Side-chain replacements in a minibinder against an HK97 gp10 family phage protein

The target was an HK97 gp10 family phage protein from Streptomyces: MTVIVTGAQESAAALLRALVQTERNTTTAVAVTAGKVKRGAAQRISGRPHLPAYPSSITYTVSRGAAGPEAEIGPDKGRAQGPLGNLIEYGSIHNAPLPHLGPALDEHADDLVRGIEIAVAQAFR

The starting binder was an 80-residue minibinder: DKEVKKLLKEFDSNLESITDAYNNGKLSRIEAFEKIKKELKEAVEKLDKLGKDKEENLMKIAKIIGKAMKKLPRIRLPPQ

Computed backbone of the complex, before any changes:
């Protein structure tokens, strides 16, 4: 009998709370995917005698808060060989490119989309 | 329901405009998120005024928000 009030009003309140929760859930999804991209990029550029320290320089950072989740993936310029990243990825007049970051990101693009869809759906459950 | 469909279409269009502005660099992530929150509050208020804030319609709102929120998270590479 009752209950007319419960479904719609609780769903409306849950909607507003869910929007706030979405940032946290999508941050997790972004971080998981960023870890996969980091590992994939390092693997793609491993085993090169002239770049022994470069693969381990590849890292990621995740922005948090109301600015929304965003990850940047690339070599940390403070680590050994990290400053070489653009030369390695894109090449120069004297060096052919050795793409690793771009292909790794492409490889996991669908994982990101699915992870975000799950994260958003969980926030609106 | 004609009025609900119009409301949902306008809401979807408004959120798409916000995410497009964010993607084009016209809005920061913070500005886009705040605008989406404002649009959500307004859409729920409009449904409530129509007496149509039932679960079916709120699920459609949730789908539209989900679509927009999927456009805000980013994984990016260092600039060239």
């Amino acid at each position: 009998m009752t209950v007319i009030v419960t479904g719609a009003q609780e769903s409306a309140a849950a909607l507003l709370r869910a929007l706030v929760q979405t940032e946290r859930n999508t941050t997790t999804a972004v971080a998981v995917t960023a870890g996969k991209v980091k590992r994939g990029a390092a693997q793609r550029i491993s085993g090169r005698p002239h770049l022994p320290a470069y693969p381990s320089s590849i890292t990621y950072t995740v922005s948090r808060g109301a600015a929304g989740p965003e990850a940047e993936i690339g070599p940390d310029k403070g680590r050994a060989q990290g400053p070489l990243g653009n030369l390695i990825e894109y090449g120069s007049i004297h060096n052919a490119p050795l793409p690793h970051l771009g292909p790794a990101l492409d490889e996991h693009a669908d994982d990101l989309v699915r992870g975000i869809e799950i994260a958003v759906a969980q926030a609106f459950r | 329901d004609k009025e609900v469909k119009k409301l949902l279409k306008e809401f979807d269009s408004n959120l798409e405009s916000i995410t497009d502005a964010y993607n084009n660099g016209k809005l920061s992530r913070i500005e886009a998120f705040e605008k989406i929150k404002k649009e959500l509050k307004e859409a729920v208020e409009k449904l409530d005024k129509l007496g149509k804030d039932k679960e079916e319609n709120l699920m459609k709102i949730a789908k539209i928000i989900g679509k927009a929120m999927k456009k805000l998270p980013r994984i990016r590479l260092p600039p060239q």

Every verdict on binding came from a predicted interface, so structures and outcomes alike were computed, not measured.

Trial 1 was D53L, and predicted binding improved. The aspartate, in the loop between binder helices 2 and 3, had only grazed target A8, whereas leucine packed against both G7 and A8. Those small residues offer no charged partner, which probably favored a nonpolar side chain. Binder L40 also gained contact with target A12. This variant became the incumbent, the design on which further replacements were made.

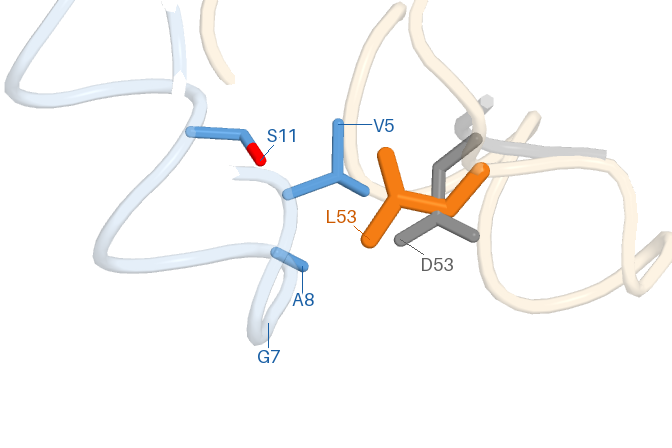
D53L near target G7 and A8, with the old side chain in gray, the new one in orange and target residues in blue. Only one of the repeated predictions is pictured each time, with dashes for its possible hydrogen bonds; the text counts only contacts that most of the models share.

Trial 2, K37M/K70G, was predicted to bind far less tightly than the incumbent. In binder helix 2, K37 had rested on target L16. In helix 3, K70 had lain against target I116 and E117 and formed a salt bridge with the latter. Glycine can supply neither that packing nor the charge, but the variant could not be placed reliably, and either replacement may have been responsible.

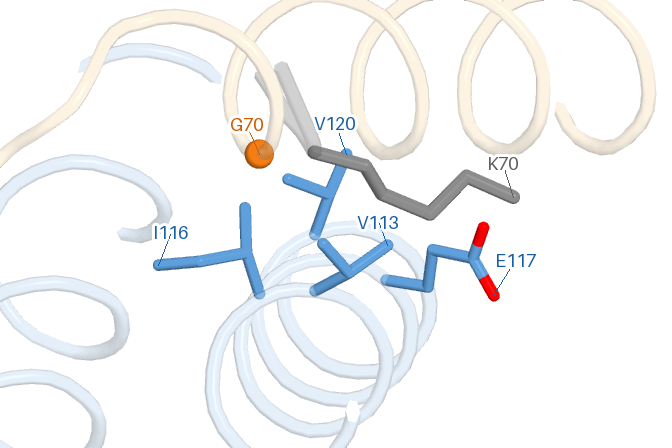
K70G with target I116, E117 and V120.

In trial 3, K41V made for an essentially unchanged binder in the prediction. The helix 2 lysine had packed against target L16, while the shorter valine only brushed A12 and L16. Other contacts shifted in both directions, and the lysine seemed dispensable. The incumbent stayed.

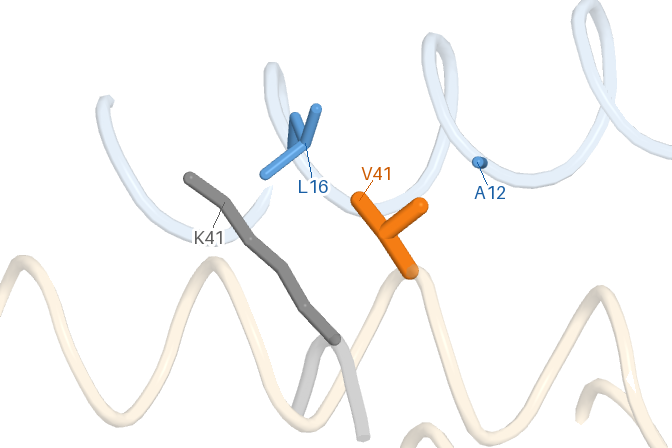
K41V beside target A12 and L16.

Trial 4, Q80L, gave a far weaker predicted binder. The binder's C-terminal residue lay against target Y90 either way, but neighboring P79 lost its backbone hydrogen bond to target N86. The polar glutamine may have helped seat the tail in a way that leucine could not.

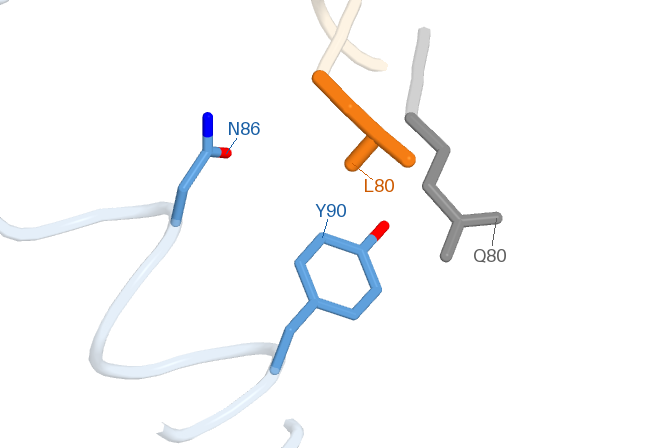
Q80L beside target N86 and Y90.

With R29Y in trial 5, the complex was expected to be more stable. The arginine in binder helix 2 had touched target A67 and hydrogen-bonded to its backbone. Tyrosine instead hydrogen-bonded to target E23 and packed against E23, A67, G68 and P69. Its ring and hydroxyl apparently suited a site between a target helix and loop, engaging both at once. R29Y joined D53L in the incumbent.

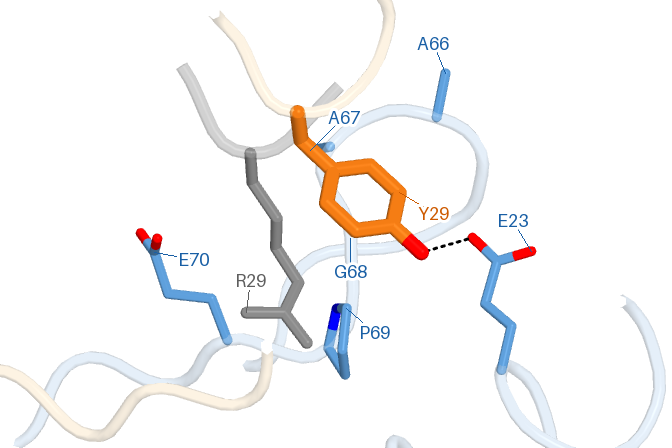
R29Y with target E23, A67, G68 and P69.

Trial 6 was L53F/Q80H, and predicted binding deteriorated sharply. Phenylalanine kept the loop's contacts with target G7 and A8 and added S11, while histidine stayed on target Y90. However, binder L40, V44 and L58 lost contact with target A12, A8 and S11, respectively. The bulky ring may have displaced its neighbors, though its effect could not be separated from that of Q80H.

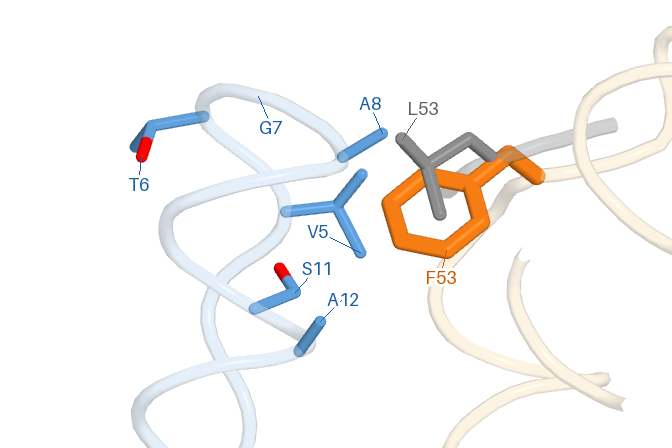
L53F near target G7, A8, S11 and A12.

Trial 7, R76G, was modelled as binding less tightly than the incumbent. This position in the binder's strand kept its backbone hydrogen bonds to target A71 and I73, but lost its packing on E70 and its salt bridges to E70 and E72. Leaving those acidic residues without this partner was a likely cost, and glycine's flexibility may have added to it.

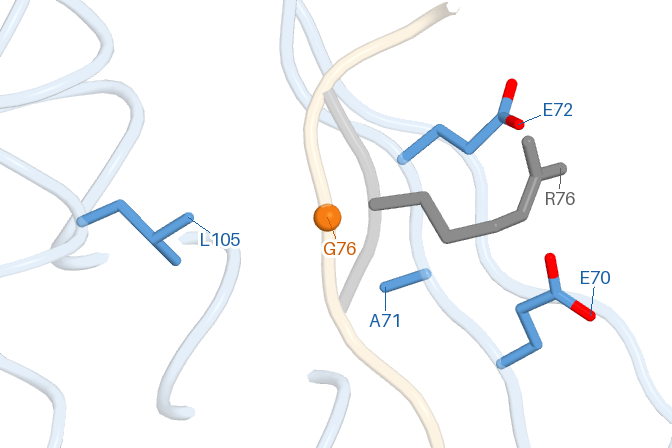
R76G alongside target E70, A71 and E72.

In trial 8, L53M made for a worse predicted binder. Methionine touched target A8 and S11 where leucine had covered G7 and A8, and binder L40 came away from target A12. Both side chains are nonpolar, so leucine's branched shape probably mattered too.

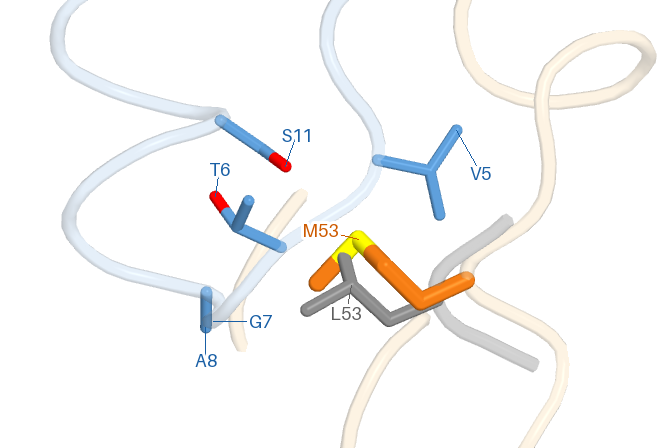
L53M near target G7, A8 and S11.

Trial 9, I75A, gave a far weaker binder by computation. From the binder's strand, isoleucine had reached target T33, I73, L105 and L112, a largely hydrophobic pocket. No trustworthy structure emerged for the variant, but alanine's lone methyl group would presumably have left much of that space empty.

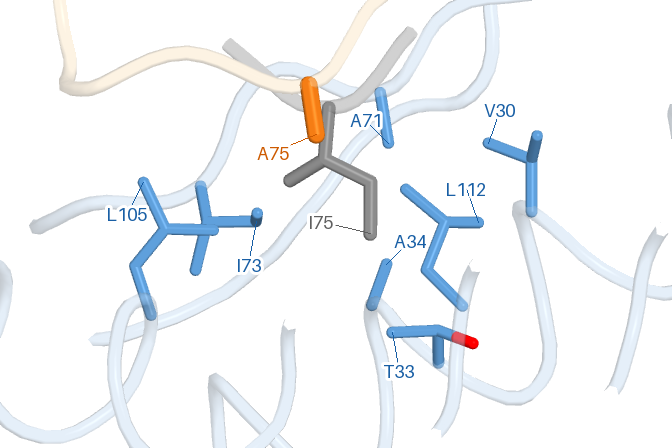
I75A among target T33, I73, L105 and L112.

With R76K in trial 10, the complex was expected to be about as stable as before. Lysine preserved the backbone pairing and both the packing and the salt bridge with target E70, although the bridge to E72 disappeared. Set beside the glycine result, this suggested that a long, positive side chain reaching target E70 was enough. The incumbent kept arginine.

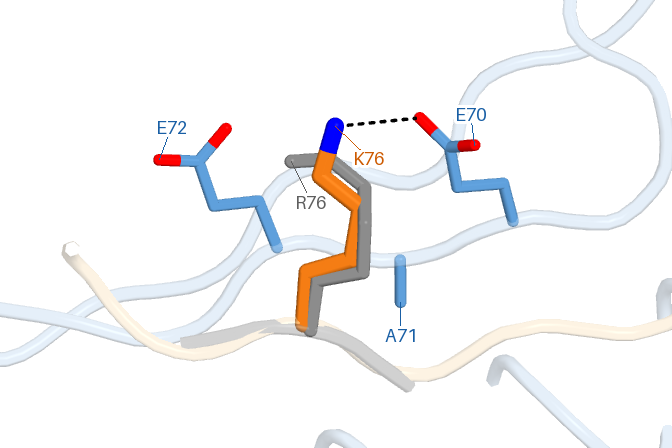
R76K alongside target E70, A71 and E72.

Trial 11 was Q80Y, and predicted binding declined. Tyrosine at the binder's tail lay against target Y90 just as glutamine had. Pairing two aromatic rings can look attractive, but it brought no benefit here, and the contacts did not explain the loss.

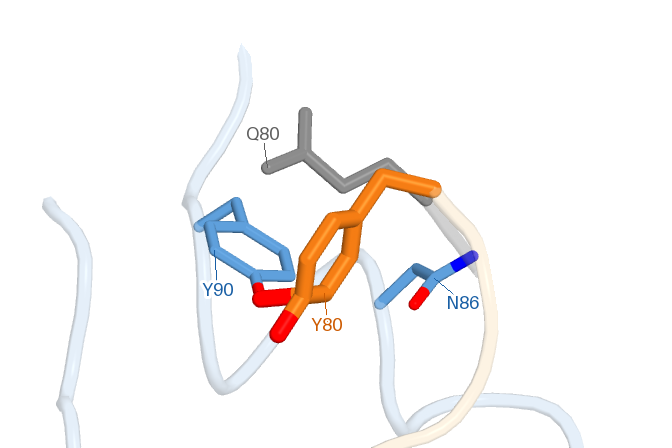
Q80Y beside target N86 and Y90.

Trial 12, V44I/L58I, was predicted to bind less tightly than the incumbent. In binder helix 2, I44 kept valine's contacts with target A8 and A12 and added L15. In helix 3, I58 also met target L15 but gave up V3 and S11, while binder L40 lost target A12. These conservative replacements seemed to disturb a close fit, though neither was tested alone.

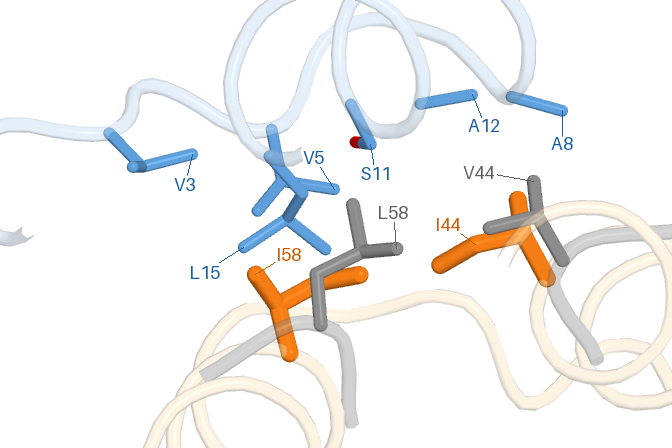
V44I/L58I with target V3, A8, S11, A12 and L15.

In trial 13, E55K made for a comparable predicted binder. The glutamate in binder helix 3 had only skimmed target V3 and V5, and lysine only skimmed V5. Reversing the charge probably mattered little because the position sat at the rim, with no salt bridge to the target. It was not carried forward.

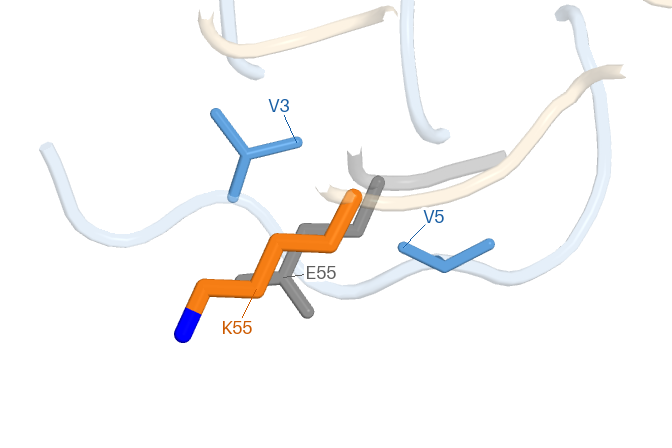
E55K near target V3 and V5.

Trial 14, G66A, gave a binder computed to be about equally effective. Glycine in binder helix 3 had hardly reached target V120 and F124, whereas alanine packed against F124. There was evidently room for a methyl group but no clear reward, and the incumbent kept glycine.

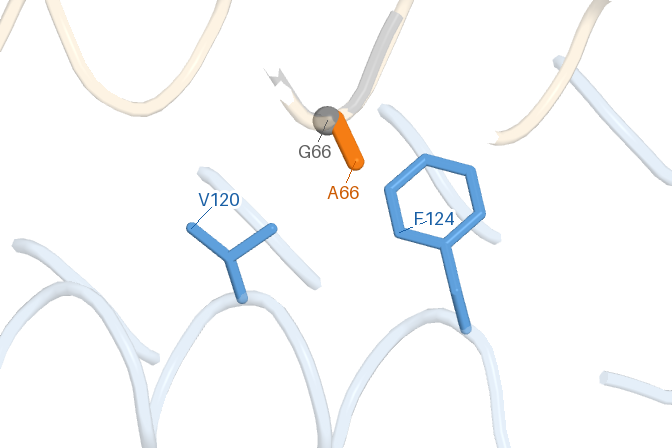
G66A beside target V120 and F124.

With D48T in trial 15, the complex was expected to be far less stable. Both residues touched target A8 from binder helix 2, yet binder L40, L53 and L58 lost their respective contacts with target A12, G7 and V3. Threonine branches close to the backbone and lacks aspartate's charge, and either difference might have shifted how this region sat on the target.

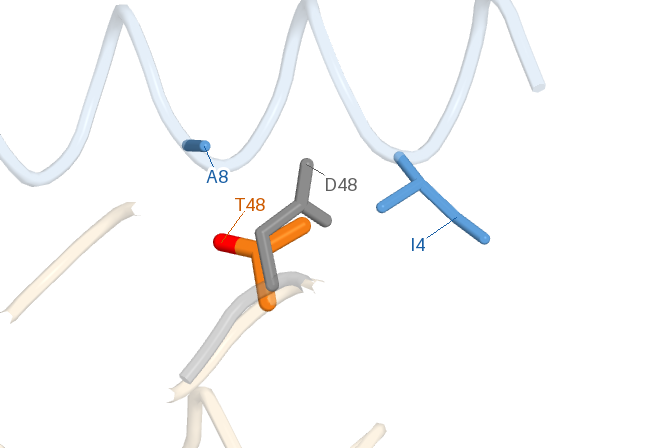
D48T near target I4 and A8.

Trial 16 was L40Q, and predicted binding fell steeply. Leucine in binder helix 2 had spanned target A12, L15 and L16, but glutamine retained only L15. Binder V44 also lost target A12, and binder L58 lost target V3. A polar amide was probably a poor match for a nonpolar helix face that offered little to hydrogen-bond with.

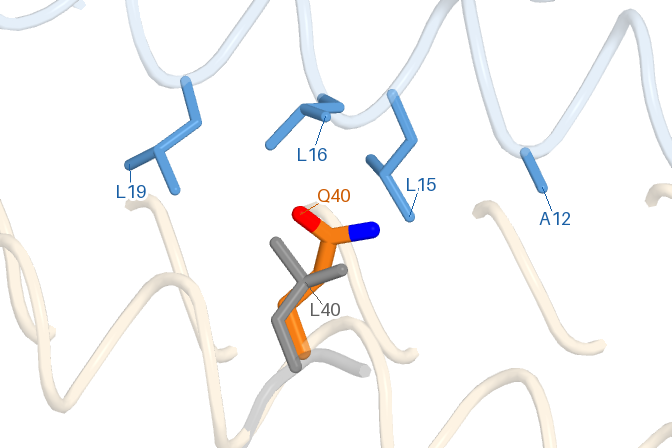
L40Q against target A12, L15, L16 and L19.

Trial 17, I30K/K41V, was predicted to bind more tightly than the incumbent. Both positions lay in binder helix 2. K30 only grazed target A66, where isoleucine had packed, and V41 lightly touched target A12 and L16, where lysine had brushed L16. These contacts did not explain the gain. K41V alone had changed little, which hinted at I30K or the combination, but that test preceded R29Y. Both replacements entered the incumbent.

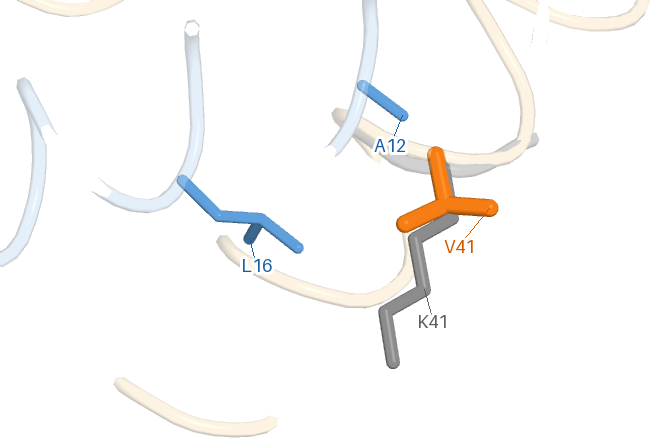
K41V beside target A12 and L16.

In trial 18, L53M/R74L made for a far worse predicted binder. Methionine kept target A8 but lost G7. In the binder's strand, L74 retained the backbone hydrogen bonds to target P69 and A71 and the packing on E70, but could not form arginine's salt bridge to E70. L53M had already been unfavorable in an earlier incumbent, and the lost charge may have deepened the drop, though R74L was never tested alone.

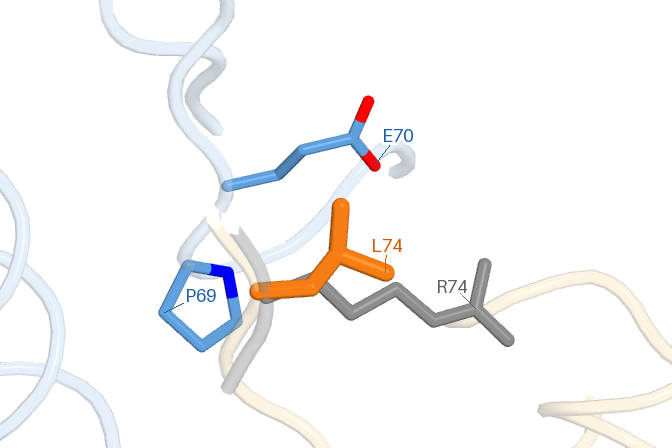
R74L alongside target P69 and E70.

The best design overall carried R29Y/I30K/K41V/D53L. Its interface was modelled with confidence, and its predicted binding was far better than that of the start.

Its sequence was: DKEVKKLLKEFDSNLESITDAYNNGKLSYKEAFEKIKKELVEAVEKLDKLGKLKEENLMKIAKIIGKAMKKLPRIRLPPQ

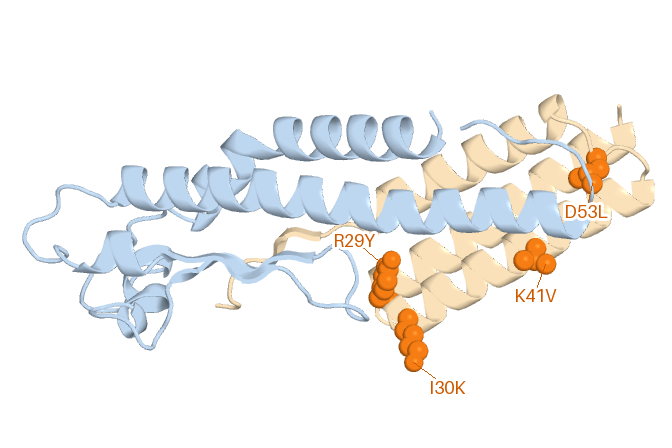
The whole final complex, with the target in pale blue, the binder in pale orange and side chains that differ from the start as orange spheres.

Taken together, the predictions favored a binder that paired a short strand with the target's strand while its helices covered the target's nonpolar helical surfaces. In the binder's strand, that meant a substantial hydrophobic side chain at I75, flanked by positive residues facing target E70. Arginine or lysine served at 76, and arginine was probably preferable at 74. At the tail, Q80 fared better than leucine or tyrosine against target Y90.

Along the target helix running through G7, A8, A12 and L16, the predictions favored closely fitted leucines at binder positions 40 and 53, with D48 retained and V44 and L58 left as a pair. Binder position 29 did better with tyrosine, which linked target E23 to the loop around A67. Binder K37 and K70 also looked worth keeping, although they were only tested together, while positions 41, 55 and 66 tolerated the replacements tried.

The changes to avoid, by these predictions, were shrinking binder I75, stripping the side chain from position 76, putting a polar residue at 40 and assuming that any hydrophobic residue would do at 53. Several unfavorable variants kept or even added contacts at the replaced position while their neighbors lost theirs, so the fit of the whole patch appeared to matter more than the reach of one side chain.